User: The target is a HEPN domain-containing protein from the TACK group.

Target sequence: MSKVRELLQEARELLKRAEKELTEAIQKNDTLEMRDAAEKAWNAIVQATNALILHYTGKVPTSHYERRKLLRELEKKNTTIEQLGLLDRYMARFRILHGETFYEGIIDIEQLEIEMKKVHKYIQDIEELLKTV

Starting minibinder sequence: SEEEEEEADRIIDEVIRELEEYGRRGEKPPDEVEKQLDEAYELAPFEDKGRLMHVLEAYIAGDFKRALRLLKEAREEMRRHKREREEEEQ

Folding the sequences together gives this model.
């Protein structure tokens, strides 16, 4: 199994667990568990992005800075990646899931439910992109 | 760790000076400043990372005046958290 495929499978598994944990956390009104679910969804974004970058560059970034830089470079070289708006979508998930929800503990349940759909779509778009190459 | 927090504080001070200098000159900061902000974020204590992420967001958006203001606020809050921890340990 290629490393690219492993990272994508990990991204899908992280999202699946995040969705289950968020549903359970909402039912229990457990905000710490909601924060953990958000971070797990963020890690799904990270791993899907790592898979994309590895596929095109042969590198797995080891920091948020490196990941942003390499994704920016890919957008410059690849019209399809640029048109998908992946860097902007990555940054929105970074702010909402990783920053506001996980680190700051600002909980908006409706927003978190929307975020899960956006993480799903992000992973799906990368999967479809890599399938055509 | 306390060593990582101290390094984050030093980096934050340096970035503040750089943003002030480039702001006075009306020039964009060099690419290295974004890397320094990311390093400060990585080293900062858990409770301080959220504010630094907002600094990063403002910086990436090109709003360097807002990034500078937010970074100064993050520095003050980080130093306040450190003082509170030290007082509780007495």
């Amino acid at each position: 199994m290629s490393k690219v495929r492993e990272l994508l499978q990990e991204a899908r598994e992280l999202l699946k667990r995040a969705e289950k944990e968020l549903t359970e956390a909402i039912q229990k009104n457990d905000t710490l568990e909601m924060r953990d679910a958000a971070e797990k969804a963020w890690n799904a974004i990270v791993q899907a992005t790592n898979a994309l970058i590895l596929h095109y560059t042969g590198k797995v970034p080891t920091s948020h800075y490196e990941r942003r830089k390499l994704l920016r470079e890919l957008e410059k070289k690849n019209t399809t990646i640029e048109q998908l708006g992946l860097l902007d979508r990555y940054m929105a998930r970074f702010r909402i899931l990783h920053g506001e929800t996980f680190y700051e503990g600002i909980i908006d349940i409706e927003q978190l439910e929307i975020e899960m759909k956006k993480v799903h779509k992000y992973i799906q778009d990368i999967e479809e992109l890599l399938k055509t190459v | 760790s306390e060593e990582e927090e101290e390094e984050a504080d030093r980096i934050i001070d340096e970035v503040i000076r750089e943003l002030e200098e480039y702001g006075r000159r009306g020039e964009k900061p060099p690419d290295e400043v974004e890397k320094q902000l990311d390093e400060a974020y990585e080293l900062a204590p858990f409770e301080d990372k959220g504010r630094l992420m907002h600094v990063l967001e403002a910086y990436i958006a090109g709003d360097f005046k807002r990034a500078l203001r937010l970074l100064k606020e993050a520095r003050e809050e980080m130093r306040r958290h450190k003082r509170e921890r030290e007082e509780e340990e007495q």

All structures and binding effects here are computed, not measured, and may be mistaken.

The first candidate changes binder Gly50 to Ala, in helix 3, where glycine only grazes target Tyr103 and Glu104. Is complex formation favoured or disfavoured?

Advisor: Disfavoured, by prediction. Ala50 rests against target Gly99 and Glu104, but binder Asp38 loses a hydrogen bond and binder Tyr41 loses packing. The added methyl may nudge the binder out of position.

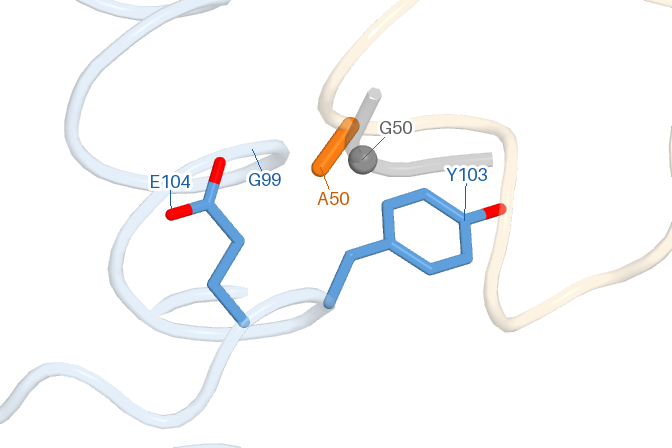
Binder Gly50 to Ala near target Gly99, Tyr103 and Glu104, with the old residue grey, the new orange and the target's blue. Throughout, dashed lines are the polar contacts of just the one model drawn; the discussion ignores those that don't recur across predictions.

User: What verdict would you give binder Leu56 to Asp? This helix 3 leucine lightly brushes target Arg68 and Phe94.

Advisor: Very unfavourable; predicted binding drops sharply. No reliable bound arrangement emerges, possibly because a carboxylate is costly to shield from water beside an aromatic ring.

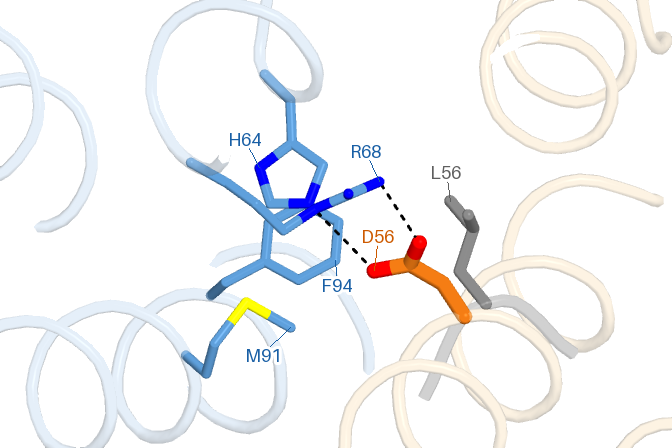
Binder Leu56 to Asp, with target His64, Arg68, Met91 and Phe94.

User: Binder Glu42, in helix 2, just reaches target His64. Does binding rise after Glu42 to Phe?

Advisor: No, it is predicted to fall. The binder's placement becomes uncertain, which so faint an original contact does not explain.

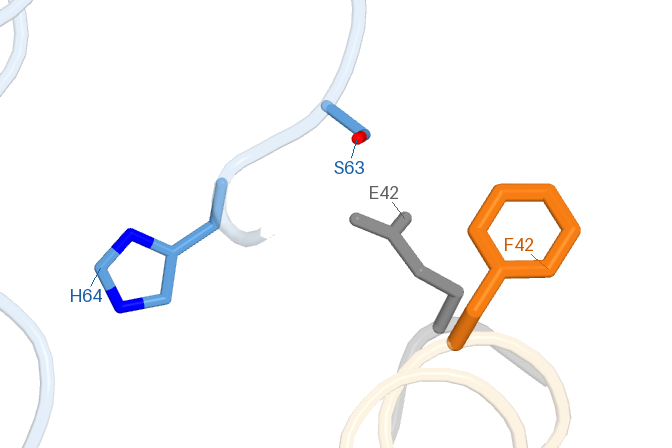
Binder Glu42 to Phe beside target Ser63 and His64.

User: Tell me plainly whether binder Glu34 to Asp, Lys35 to Leu and Phe46 to Tyr together help or harm. In helix 2, Glu34 and Lys35 touch target Tyr65, and Glu34 forms salt bridges with target Arg68 and Arg72. Phe46, in helix 3, meets target Phe102 and Tyr103.

Advisor: They harm predicted binding greatly, leaving no dependable model of the complex. A shorter acid might miss the arginines, but no single edit can be blamed.

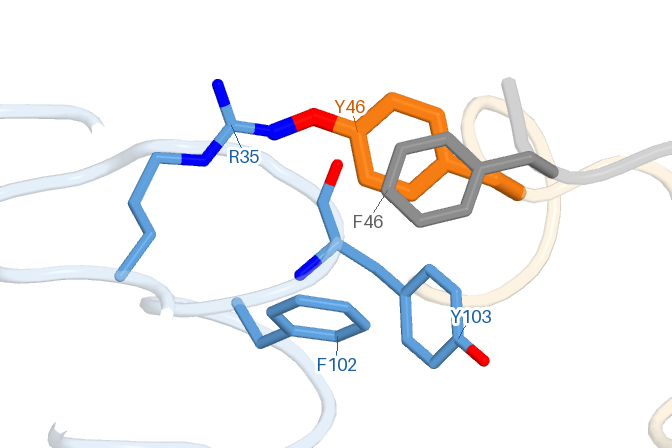
Binder Phe46 to Tyr, with target Arg35, Phe102 and Tyr103.

User: Binder Ile60, in helix 3, lies against target Arg68 and Met91. Does the Ile60 to Ala candidate gain or lose affinity?

Advisor: It loses predicted affinity. Alanine keeps Met91 but no longer reaches Arg68, and binder Tyr41 and Phe46 also lose packing. The larger side chain probably helps seat the helix.

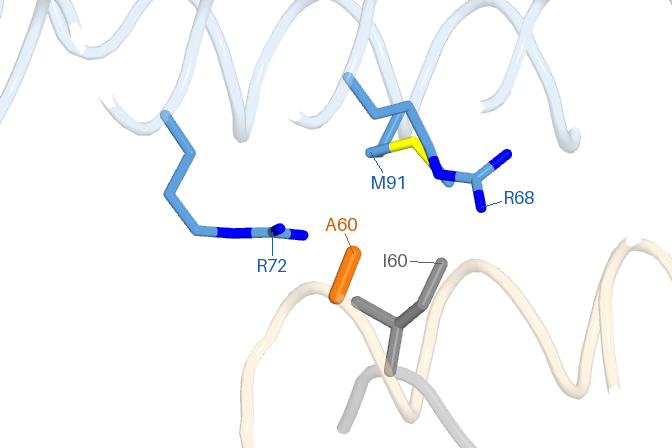
Binder Ile60 to Ala near target Arg68, Arg72 and Met91.

User: Is complex formation favoured or disfavoured by binder Lys49 to Phe? This helix 3 lysine leans on target Tyr103.

Advisor: Disfavoured in the model, with no clear docking position. A flexible lysine may fit alongside the tyrosine better than a rigid ring does.

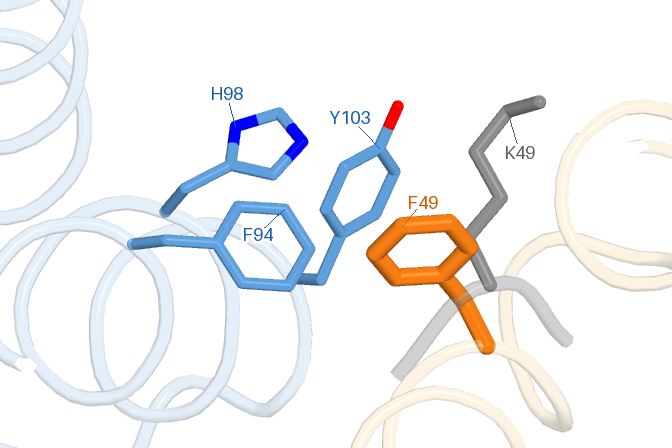
Binder Lys49 to Phe, with target Phe94, His98 and Tyr103.

User: What is your verdict on combining binder Asp38 to Phe, His54 to Arg and Ile60 to Arg? Asp38, in helix 2, touches target Tyr65, hydrogen-bonds to its backbone and pairs with target Arg68. His54, in helix 3, touches target Glu100 and hydrogen-bonds to target Glu104, while Ile60 meets target Arg68 and Met91.

Advisor: Strongly unfavourable; computed binding goes far down, and the complex is poorly defined. Removing an acid and adding a positive charge near target Arg68 could both contribute, though the edits are not separated.

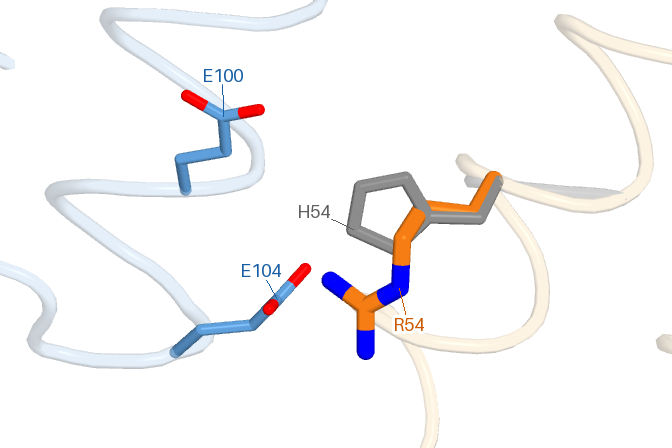
Binder His54 to Arg, overlaid on the baseline's pose, with target Glu100 and Glu104.

User: Binder Glu57, in helix 3, lies along target Arg95 and forms a salt bridge with it. Determine whether binding rises after Glu57 to Met.

Advisor: Yes, predicted binding rises, and this candidate becomes the baseline. Methionine gives up the salt bridge, still touches Arg95 and adds target Met91 and Phe94. This patch apparently rewards nonpolar packing more than charge pairing.

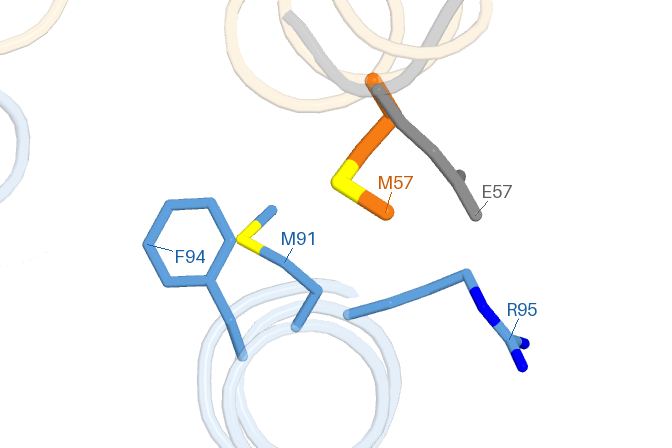
Binder Glu57 to Met among target Met91, Phe94 and Arg95.

User: Does binder Asp38 to His help or harm? The aspartate holds target Tyr65 and Arg68.

Advisor: It harms modelled binding severely, and no trustworthy pose remains. Histidine is bulkier and lacks the negative charge, so it probably suits this site poorly.

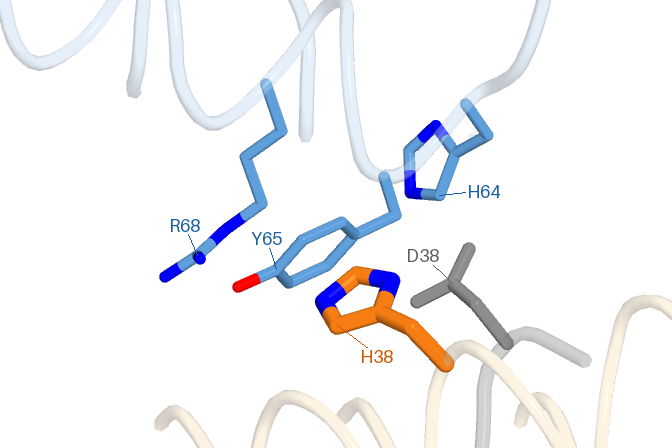
Binder Asp38 to His, with target His64, Tyr65 and Arg68.

User: Does a candidate with binder Gln36 to Arg, Gly50 to Ser and Met57 to Leu gain or lose affinity? Gln36, in helix 2, has no lasting target contact, Gly50 skims target Tyr103 and Glu104, and Met57 covers target Met91, Phe94 and Arg95.

Advisor: It is expected to lose affinity. Arg36 stays off the interface, Ser50 hydrogen-bonds to target Glu104, and Leu57 drops target Met91. Binder Tyr41 and Leu56 lose packing too. Crowding at position 50 would fit the alanine result, but is not isolated here.

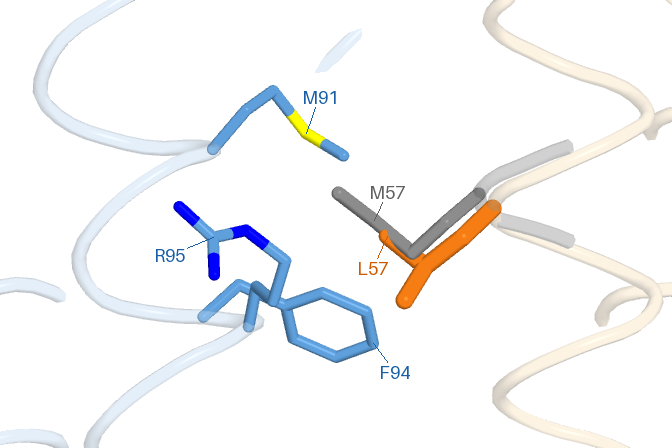
Binder Met57 to Leu beside target Met91, Phe94 and Arg95.

User: Is complex formation favoured or disfavoured by binder Asp38 to Ala, at the contact with target Tyr65 and Arg68?

Advisor: Heavily disfavoured, by prediction. The binder finds no convincing placement, plausibly because a methyl supplies neither the hydrogen bond nor the salt bridge.

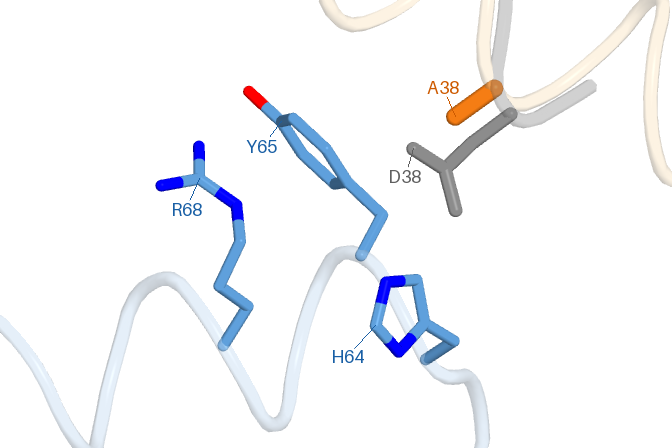
Binder Asp38 to Ala near target His64, Tyr65 and Arg68.

User: What verdict would you give binder Lys35 to Met, Asp38 to Tyr and Gly50 to Arg? Lys35 touches target Tyr65, Asp38 engages target Tyr65 and Arg68, and Gly50 grazes target Tyr103 and Glu104.

Advisor: Very unfavourable; predicted binding plunges and the docking is unresolved. Large side chains at positions 38 and 50 are both suspects, but their shares are unknown.

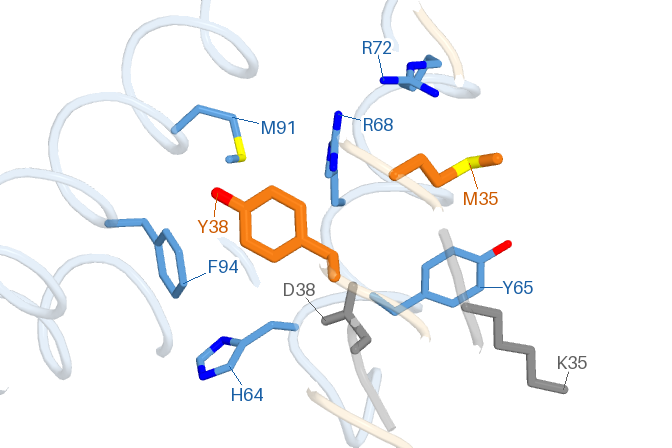
Binder Asp38 to Tyr and Lys35 to Met, with target residues including Tyr65, Arg68 and Arg72.

User: Does binding rise after binder Asp38 to Val, again facing target Tyr65 and Arg68?

Advisor: No, computed binding falls steeply, without a reliable pose. Valine is near aspartate in size, but its branched, nonpolar side chain presumably cannot satisfy these polar partners.

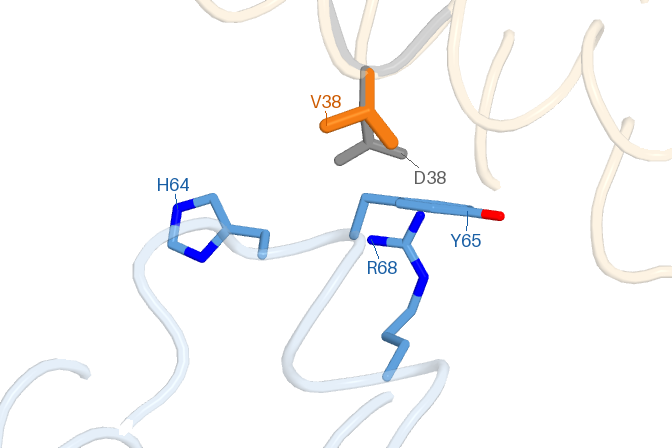
Binder Asp38 to Val, overlaid on the baseline's pose, with target His64, Tyr65 and Arg68.

User: Binder Glu34 touches target Tyr65 and pairs with target Arg68 and Arg72. Plainly, does Glu34 to Leu help or harm?

Advisor: It harms predicted binding. Leucine keeps the Tyr65 contact but forfeits the salt bridges, and binder Asp38 loses its hydrogen bond to the target backbone. Charge seems to matter here beyond packing.

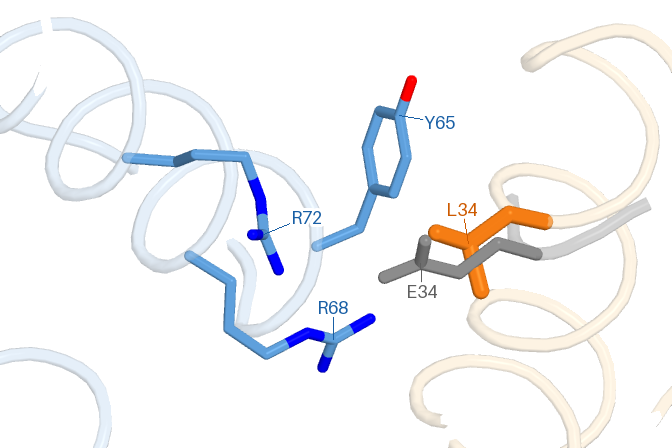
Binder Glu34 to Leu, with target Tyr65, Arg68 and Arg72.

User: Is affinity gained or lost with binder Asp38 to Ser, Tyr41 to Phe and Met57 to Leu? Asp38 holds target Tyr65 and Arg68. Tyr41, in helix 2, hydrogen-bonds to target His98 and Tyr103 and rests on the latter. Met57 meets target Met91, Phe94 and Arg95.

Advisor: Predicted affinity is gained, and all three edits enter the baseline. Ser38 scarcely reaches target Tyr65, Phe41 keeps target Tyr103 without the hydrogen bonds, and Leu57 sits on target Phe94 and Arg95. Binder Glu34 switches from target Arg72 to Lys69. These contacts do not explain the gain, and no one edit can take the credit.

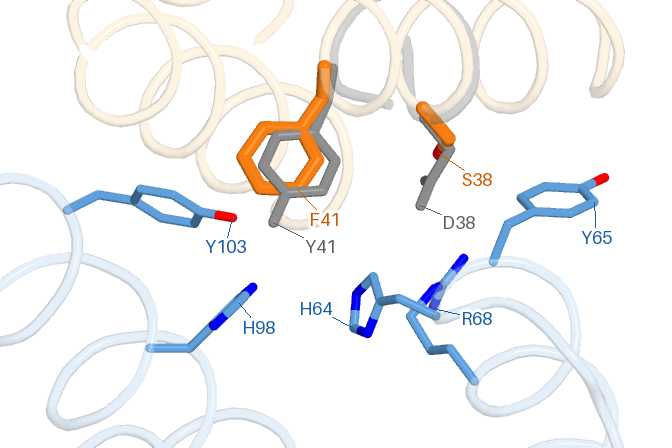
Binder Tyr41 to Phe and Asp38 to Ser, with target His64, Tyr65, Arg68, His98 and Tyr103.

User: Is complex formation favoured or disfavoured by binder Lys49 to Tyr, where lysine lies against target Tyr103?

Advisor: Strongly disfavoured in the model. Tyr49 still touches Tyr103, but binder Phe41 no longer does. As with phenylalanine at position 49, a ring may crowd this aromatic cluster.

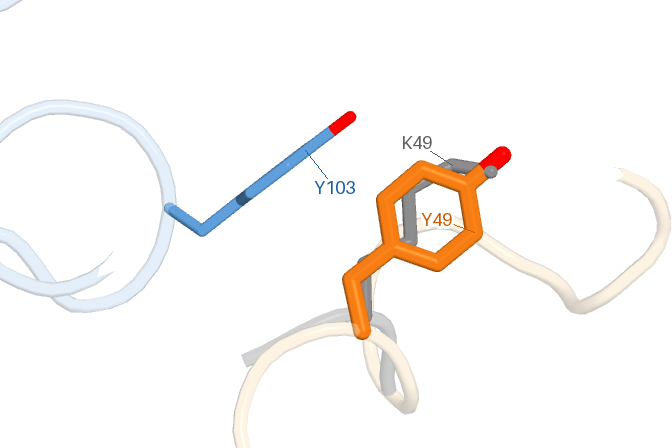
Binder Lys49 to Tyr beside target Tyr103.

User: What is your verdict on binder Ser38 to Asp? The serine only brushes target Tyr65.

Advisor: Favourable; predicted binding goes up, making this the baseline. Aspartate regains its packing and backbone hydrogen bond with target Tyr65 and its salt bridge with target Arg68, while binder Glu34 returns to target Arg72. This suggests that binder Phe41 and Leu57, taken together, had outweighed a cost from serine.

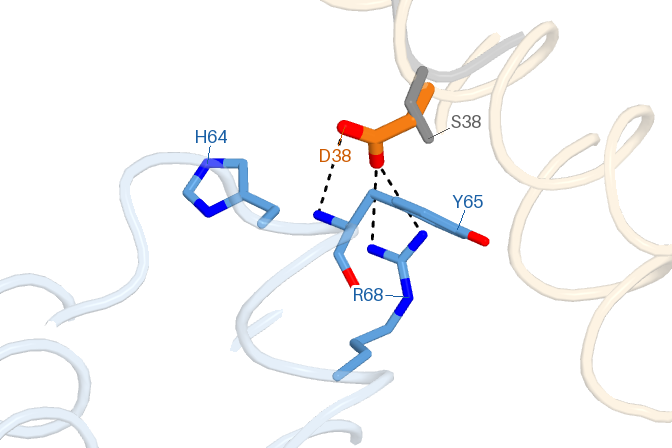
Binder Ser38 to Asp near target His64, Tyr65 and Arg68.

User: Determine whether binding rises after binder Asp38 to Glu, starting from those contacts with target Tyr65 and Arg68.

Advisor: No, it is predicted to fall sharply. Glutamate keeps them and adds a hydrogen bond to the backbone of target His64, but binder Glu34 loses target Arg72. The contacts hardly explain so large a drop; the longer side chain may be strained.

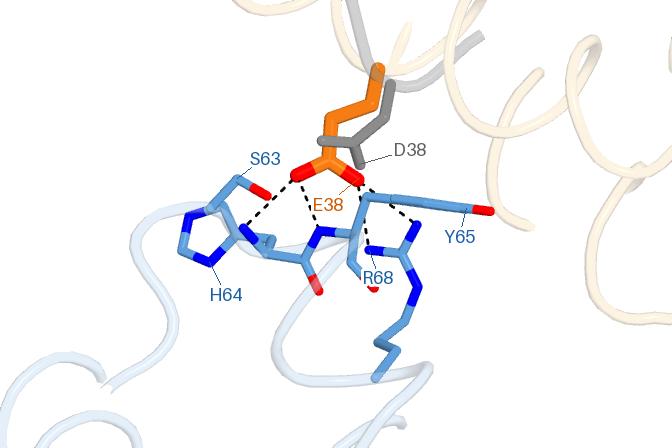
Binder Asp38 to Glu, with target Ser63, His64, Tyr65 and Arg68.

User: In this baseline, binder Leu56 rests on target Phe94. Does Leu56 to Asp help or harm?

Advisor: It harms predicted binding greatly. Asp56 makes no stable target contact, and binder Asp38 loses its salt bridge with target Arg68. Again, a charge seems ill suited to this nonpolar spot.

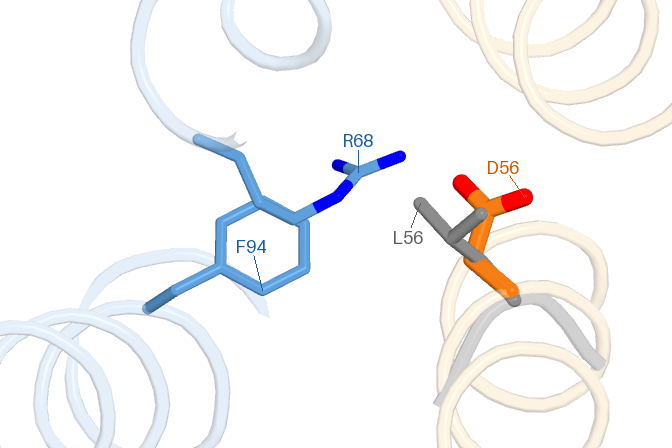
Binder Leu56 to Asp near target Arg68 and Phe94.

User: Which candidate is best overall?

Advisor: The one carrying binder Tyr41 to Phe and Glu57 to Leu, with Asp38 restored. It is predicted to bind far better than the start, with a confidently modelled interface.

Final sequence: SEEEEEEADRIIDEVIRELEEYGRRGEKPPDEVEKQLDEAFELAPFEDKGRLMHVLLAYIAGDFKRALRLLKEAREEMRRHKREREEEEQ

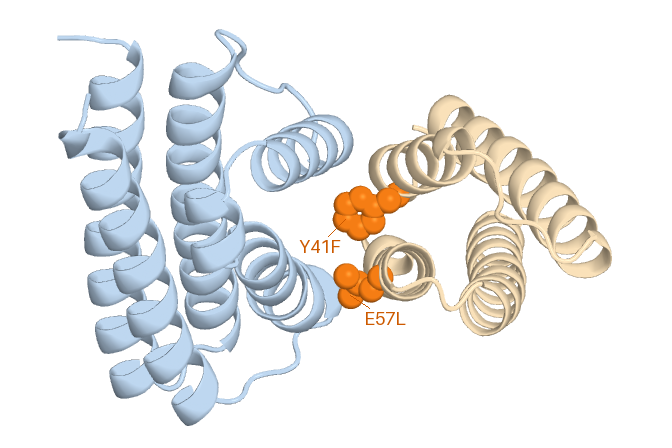
The whole final complex, with the target pale blue, the binder pale orange and the changed side chains, Phe41 and Leu57, as orange spheres.

User: What does this target want from a binder?

Advisor: The predictions favour acids on binder helix 2 facing target Tyr65, Arg68 and Arg72: glutamate at 34 and, especially, aspartate at 38. They favour nonpolar side chains around target Phe94, supplied by binder Met53, Leu56 and Leu57, with binder Ile60 against target Arg68. Around target Tyr103, the preferred design places binder Phe41, Phe46 and Lys49, while binder His54 hydrogen-bonds to target Glu104. Phe41 and Leu57 are supported only as a pair, and Phe46, Met53 and His54 are never edited alone.

The predictions disfavour replacing binder Asp38, even with glutamate, as well as an acid at 56, rings at 42 or 49, enlarging Gly50 and trimming Ile60.